# Shaping a helical minibinder against SpoVG

How does a helical protein grip a surface where charged side chains, exposed backbone and hydrophobic patches sit side by side? Burying nonpolar surface is generally favorable, but each polar group stripped of water needs a new partner. That is the problem posed by this site on the septation regulator SpoVG from Oscillospiraceae, which spans strands, loops and part of a helix.

All structures and binding outcomes here are computed predictions, not measurements.

Target sequence: MNITSIKIKKFATEGKMRAIASITIDDCFAIHDVKVIENNGKVFVAMPNKRLKDGTFKDVAHPINIETRKLIEDAVIEAYNNAEAEE

Starting binder, 91 residues: SAQEAQNAEDVDARMQALASRASTLVHDRRASRRDLRRFIRDTRRDAREFIRDNRLSRRLARKLRRFVRRLNRYATRRVLRMIAENAAANQ

Computed backbone of the complex, before any changes:
Amino acid sequence: MNITSIKIKKFATEGKMRAIASITIDDCFAIHDVKVIENNGKVFVAMPNKRLKDGTFKDVAHPINIETRKLIEDAVIEAYNNAEAEE
Amino acid sequence: SAQEAQNAEDVDARMQALASRASTLVHDRRASRRDLRRFIRDTRRDAREFIRDNRLSRRLARKLRRFVRRLNRYATRRVLRMIAENAAANQ
Repeated sequence: MNITSIKIKKFATEGKMRAIASITIDDCFAIHDVKVIENNGKVFVAMPNKRLKDGTFKDVAHPINIETRKLIEDAVIEAYNNAEAEE
Repeated sequence: SAQEAQNAEDVDARMQALASRASTLVHDRRASRRDLRRFIRDTRRDAREFIRDNRLSRRLARKLRRFVRRLNRYATRRVLRMIAENAAANQ
């Protein structure tokens, strides 16, 4: 499985950086609304999700093993960091 | 206040990220007890640091702590069930 493209939309809110990523897998499958959250120099990734009635969240598209999650997160974070450098 | 409203949005975003990582763990058929312990440790540490570093109000800190407790209980139940199911299938 290869991530074949990543598109980042960055925006700042009150001095904090957030982004939405769209990724393409193997040039044939796209995932939109991957969230990138940066606070105090720490960067986190959330897969697209729905809010549930009990106040929790359910991912609507997500990796089902830790290795694949790391691959996605690393690629998204790298693209996020590079987009900041190219502005 | 504007700061409390912004902090509430940040807490919501952090809860989304933590829940997202739990989704991967609870569906990983190879998840071990060690993976579960690491997840619990990391989520507790992340929440403590987030509360401290952003000087969250008592209300928001309580919300995040409660969410982490529920998330870790959920992850524990699911991973242990899966481990038991895998063991039974391999008899």

Each variant is made from the running best, initially the starting design, and only improvements are carried forward. Mutations are always in the binder.

## 1. Glutamate 49 to aspartate and aspartate 53 to leucine

In binder helix 2, Glu49 forms a salt bridge with target Lys42, while Asp53 grazes target Asn40 and Lys42. With the running best as the baseline, the pair lowers predicted affinity.

Leu53 rests against target Asn40, but the salt bridge disappears, as do the contacts from binder Ala17 to target Phe44 and binder Asn54 to target Asn39. These losses may add up, though neither mutation can be blamed alone.

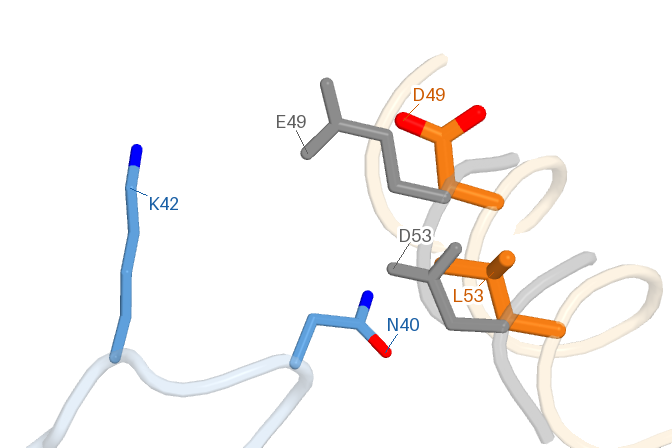
Aspartate 53 to leucine and glutamate 49 to aspartate near target Asn40 and Lys42, with old side chains gray, new ones orange and target residues blue. These views use one predicted model apiece and draw its polar contacts as dashes; the description keeps to bonds found in a majority of the models.

## 2. Phenylalanine 67 to tryptophan

Binder Phe67, in helix 3, lies against target Thr56. The tryptophan variant, set against the running best, is predicted to be a weaker binder.

Trp67 finds no lasting contact with the target, perhaps because its larger ring cannot settle into the same space.

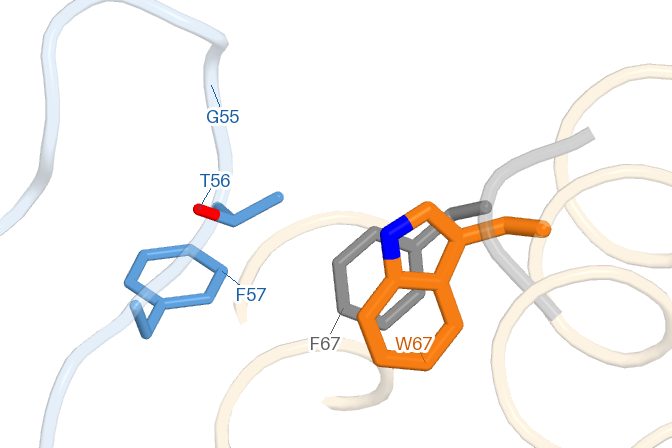
Phenylalanine 67 to tryptophan beside target Gly55, Thr56 and Phe57.

## 3. Serine 20 to glutamate and aspartate 28 to tryptophan

Binder Ser20, in helix 1, touches target Ala46 and hydrogen-bonds to Asp59, Arg69 and the Met47 backbone. Binder loop residue Asp28 meets target Asn65 and bonds to the Ile66 backbone. This variant is expected to bind far more weakly than the running best.

No reliable bound arrangement emerges. Glutamate plausibly overfills the serine's polar niche, but the tryptophan could also contribute.

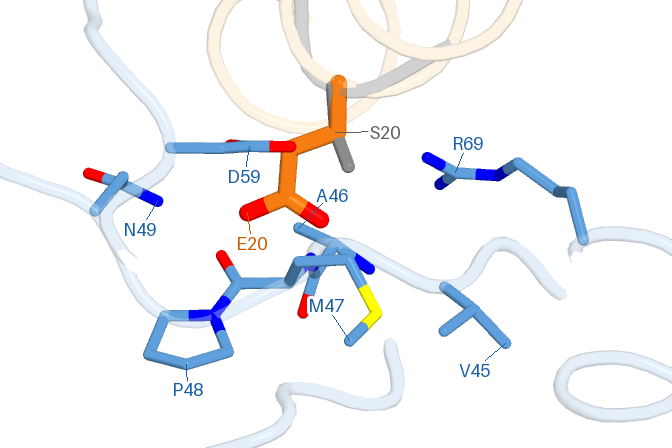
Serine 20 to glutamate, laid onto the earlier design's pose, among target Ala46, Met47, Asp59 and Arg69.

## 4. Alanine 19 to serine and serine 23 to glutamine

Along binder helix 1, Ala19 touches target Phe57, and Ser23 sits against target Asp59 and His62. Together, the mutations appear to improve modeled binding, and both are carried forward.

Both new side chains hydrogen-bond to the target's Phe57 backbone. Gln23 also lies along target Lys58 and bonds to the backbone and side chain of Asp59. Satisfying this strand's polar groups probably explains the gain, although each mutation's share is unknown.

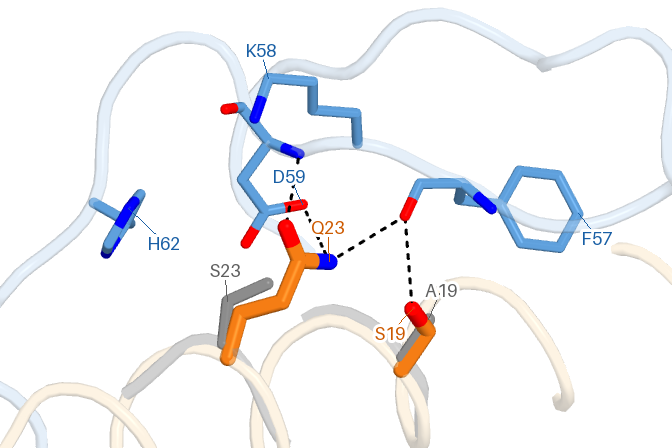
Serine 23 to glutamine and alanine 19 to serine with target Phe57, Lys58, Asp59 and His62.

## 5. Glutamate 49 to phenylalanine

An aromatic ring replaces the helix 2 carboxylate that pairs with target Lys42. Relative to the running best, this keeps predicted affinity about at baseline.

Phe49 has no consistent target partner, so the salt bridge seems dispensable, as exposed ion pairs competing with water often are. Glu49 stays.

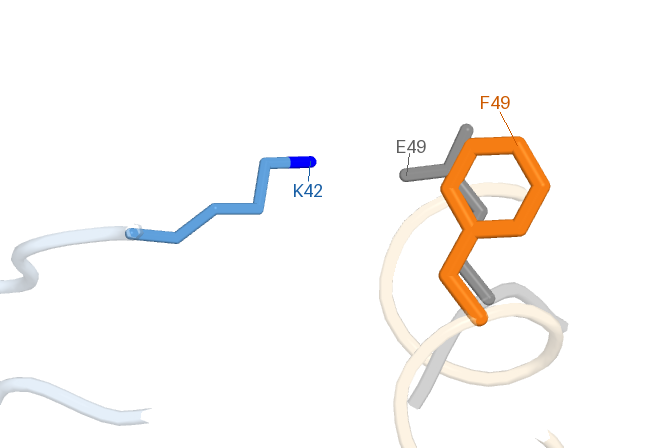
Glutamate 49 to phenylalanine near target Lys42.

## 6. Serine 19 to threonine

Binder Ser19 both touches target Phe57 and hydrogen-bonds to its backbone. Set against the running best, the threonine variant is a weaker binder in the prediction.

Thr19 keeps the packing but loses the hydrogen bond. Binder Gln23 also loses its bond to the target Asp59 side chain, and binder Phe67 its contact with target Phe57. The added methyl group may disturb a closely fitted cluster.

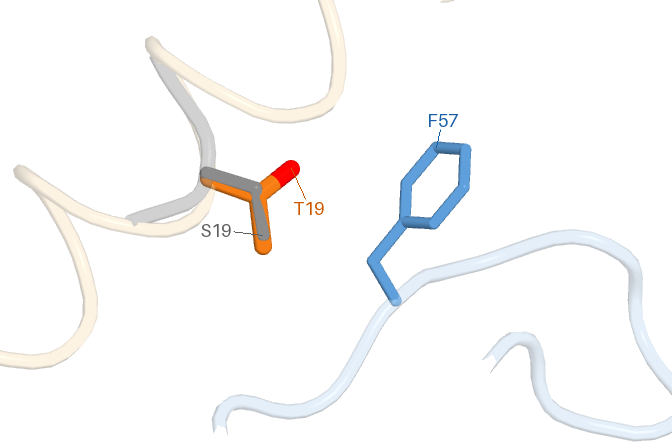
Serine 19 to threonine beside target Phe57.

## 7. Phenylalanine 50 to methionine

Binder Phe50, in helix 2, leans on target Asn39. With methionine there, the design is computed to bind more strongly and becomes the running best.

Met50 itself makes no persistent target contact. Binder Asp46 gains a salt bridge to target Lys42, but binder Asp28 and Arg45 also approach like charges on target Glu67 and Lys42, respectively. The contacts do not clearly explain the improvement.

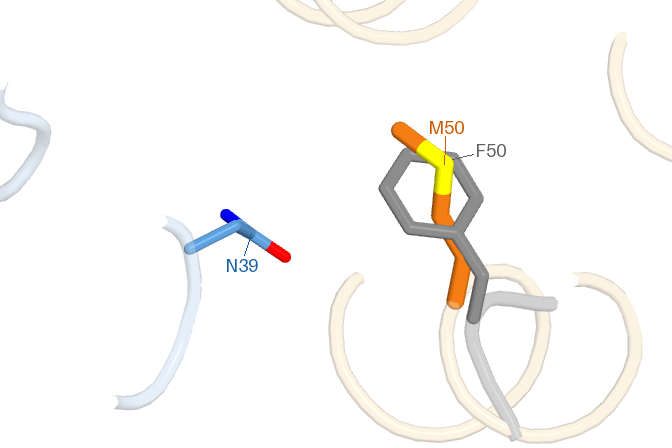
Phenylalanine 50 to methionine near target Asn39.

## 8. Arginine 21 to methionine

Binder Arg21, in helix 1, forms a salt bridge with target Glu73 while lying against the similarly charged target Arg69. Methionine appears to impair predicted binding.

Met21 still touches Arg69 but cannot pair with Glu73, and binder Ser20 loses its hydrogen bond to target Asp59. Those losses may outweigh the relief from charge repulsion.

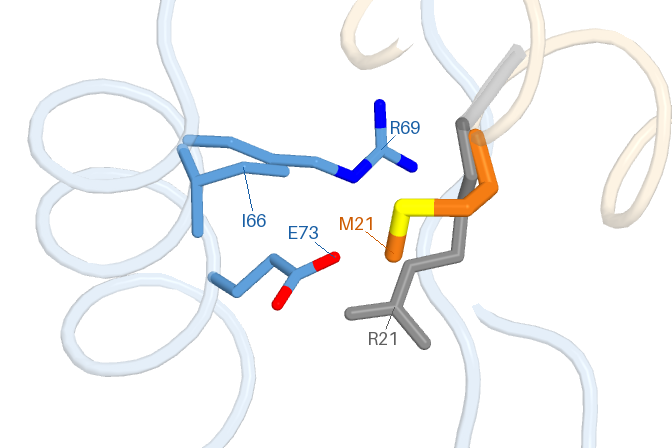
Arginine 21 to methionine with target Ile66, Arg69 and Glu73.

## 9. Leucine 25 to methionine and aspartate 46 to glutamate

Binder Leu25, in helix 1, contacts target Ile66; binder Asp46, in helix 2, pairs with target Lys42 and touches Phe44. The two mutations leave predicted affinity near that of the running best and are not kept.

Met25 only brushes Ile66, and Glu46 only brushes Phe44. Binder Arg21 also loses its contacts with target Arg69 and Glu73, suggesting that its salt bridge alone does not explain the previous result.

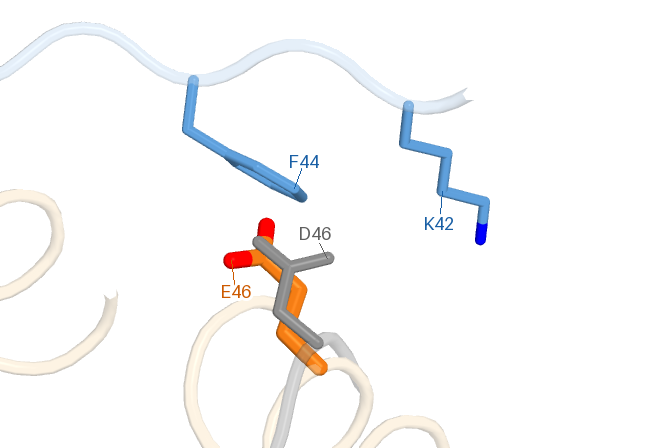
Aspartate 46 to glutamate beside target Lys42 and Phe44.

## 10. Alanine 17 to glycine and asparagine 54 to glutamine

Binder Ala17, in helix 1, sits against target Phe44, and binder Asn54, in helix 2, hydrogen-bonds to target Asn39. This variant is predicted to be a much weaker binder than the running best.

Both replacements make only glancing contacts. Glycine removes a methyl group and tends to destabilize helices, while glutamine may place its amide too far out. Either or both could account for the drop.

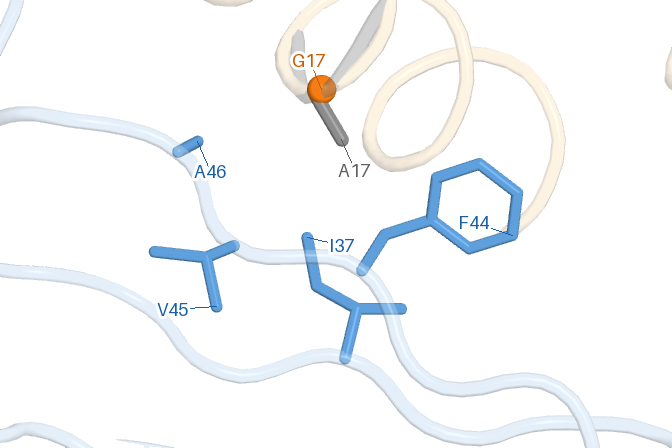
Alanine 17 to glycine among target Ile37, Phe44, Val45 and Ala46.

## 11. Glutamate 9 to aspartate

Binder Glu9, early in helix 1, just reaches target Arg18. The aspartate variant is expected to bind about as strongly as the running best, which stays unchanged.

Asp9 makes the same marginal contact, as might be expected at the edge of an interface. A new hydrogen bond from binder Asn54 to target Asn40 brings no evident benefit.

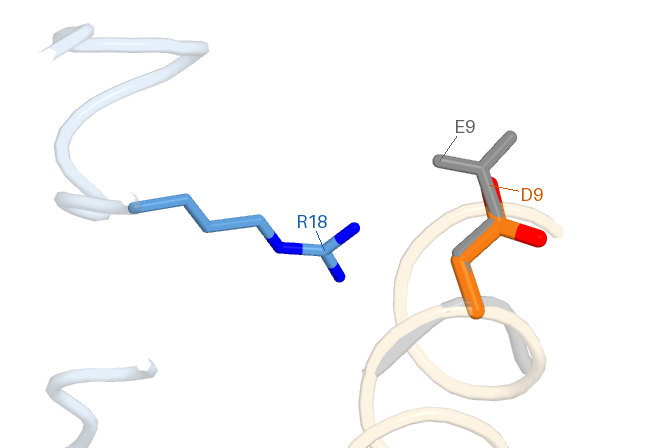
Glutamate 9 to aspartate near target Arg18.

## 12. Serine 20 to glutamate

Binder Ser20, with its hydrogen bonds to target Met47, Asp59 and Arg69, now changes on its own. The mutation appears to impair modeled binding severely.

Again the complex cannot be placed with confidence, so this mutation is sufficient without Trp28. The likely problem is a longer, negatively charged side chain forced into a tight space beside target Asp59.

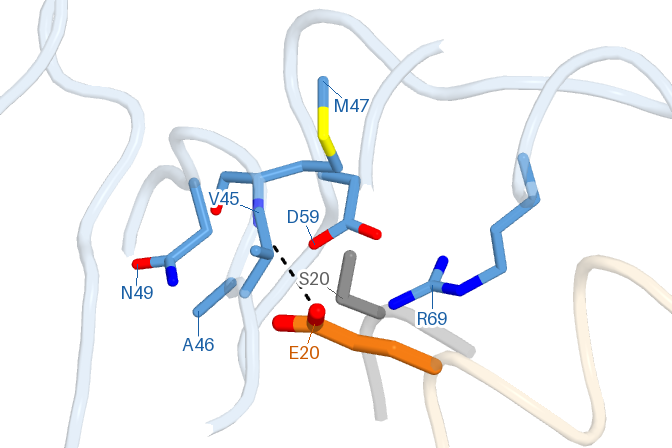
Serine 20 to glutamate among target Ala46, Met47, Asp59 and Arg69.

## 13. Threonine 24 to tryptophan and aspartate 46 to tyrosine

Binder Thr24, in helix 1, nestles among target Pro63, Asn65 and Arg69, bonding to Arg69 and the Pro63 backbone. Binder Asp46 engages target Lys42 and Phe44. Against the running best, the pair sharply lowers predicted affinity.

The binder shifts, with Trp24 against target Pro63, Arg69 and Glu73, and Tyr46 against target Asn40. Position 24 loses its hydrogen bonds, and binder Ser20 loses those to Arg69. Bulk at position 24 is a plausible cause, but it is not tested alone.

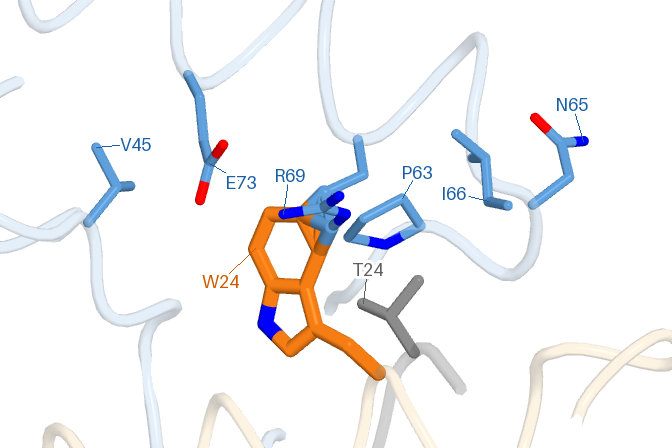
Threonine 24 to tryptophan with target Pro63, Asn65, Arg69 and Glu73.

## 14. Arginine 14 to methionine

Binder Arg14, in helix 1, rests on target Phe44. The methionine variant is a stronger predicted binder than the running best and replaces it.

Met14 keeps the Phe44 contact, probably suiting the ring by offering nonpolar surface with no charge to bury. Binder Met50 now reaches target Asn39, and binder Asp53 hydrogen-bonds to target Asn40, which may also help. Binder Arg21 lets go of target Arg69 and Glu73.

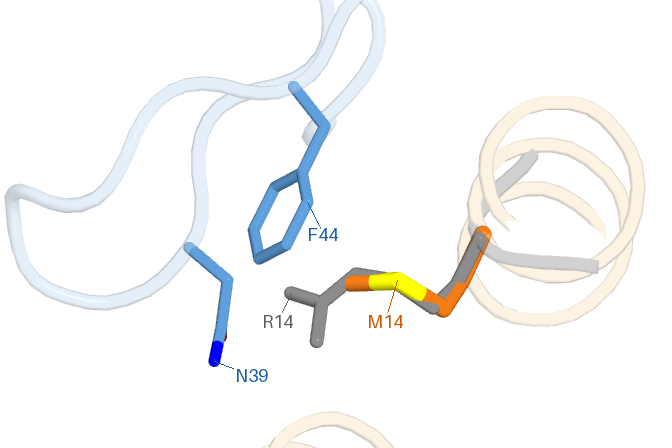
Arginine 14 to methionine beside target Asn39 and Phe44.

## 15. Glutamate 49 to aspartate and arginine 70 to glutamate

Binder Glu49 pairs with target Lys42, while binder Arg70, in helix 3, now only skims target Asp54. This variant is computed to bind about as strongly as the running best and is not kept.

Asp49 grazes target Asn39, and Glu70 has no stable target contact. The Lys42 pairing again looks optional, hinting that the first variant's loss involves Leu53 or its different background.

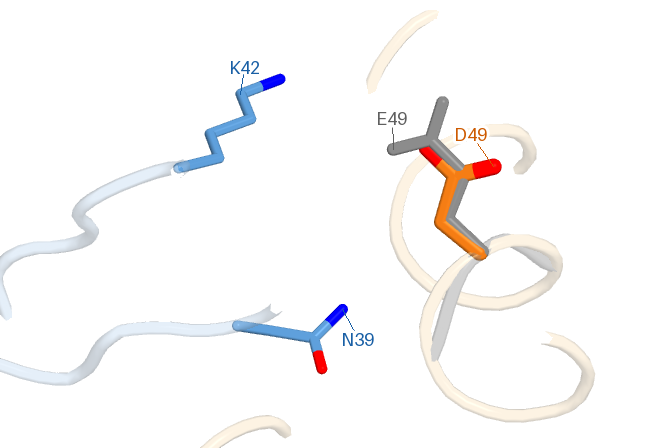
Glutamate 49 to aspartate near target Asn39 and Lys42.

## 16. Arginine 70 to leucine

Here a nonpolar residue replaces binder Arg70 and its faint contact with target Asp54. The mutation appears to have essentially no effect on predicted binding, so arginine stays.

Leu70 makes no regular target contact, while binder Asp10 gains one with target Gly15. With positive, negative and neutral residues all tolerated, position 70 probably contributes little.

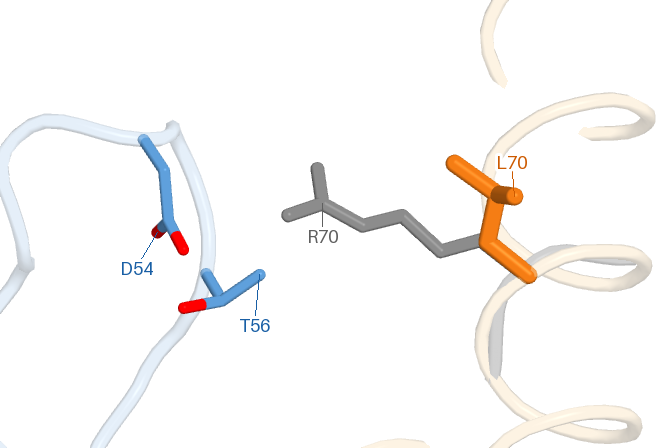
Arginine 70 to leucine near target Asp54 and Thr56.

## The final design and what this target wants

The best design overall is variant 14, predicted to bind far better than the start, with a confidently modeled interface. It carries arginine 14 to methionine, alanine 19 to serine, serine 23 to glutamine and phenylalanine 50 to methionine.

Final sequence: SAQEAQNAEDVDAMMQALSSRAQTLVHDRRASRRDLRRFIRDTRRDAREMIRDNRLSRRLARKLRRFVRRLNRYATRRVLRMIAENAAANQ

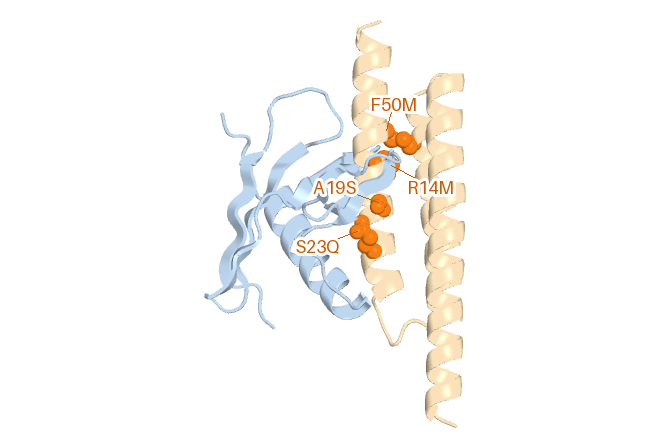
The final complex, with the target pale blue, the binder pale orange and side chains that differ from the start as orange spheres.

The predictions favor an interface carried by binder helix 1, with closely fitted polar side chains bonding to the target's backbone: Ser19 and Gln23 along Phe57 to Asp59, Ser20 at Met47, and Thr24 at Pro63. Against target Phe44, they prefer nonpolar methionine to arginine at binder position 14. Elsewhere in the binder, they favor Phe67 over tryptophan and, for less clear reasons, Met50 and Arg21. Positions 9, 49 and 70 look tolerant.

Above all, the predictions argue against glutamate at binder position 20, and they disfavor even threonine's branch at 19. Paired mutations also caution against large aromatics at 24 and 46, and against glycine at 17 with glutamine at 54. Preserving the central hydrogen bonds appears to matter more than keeping the peripheral salt bridges.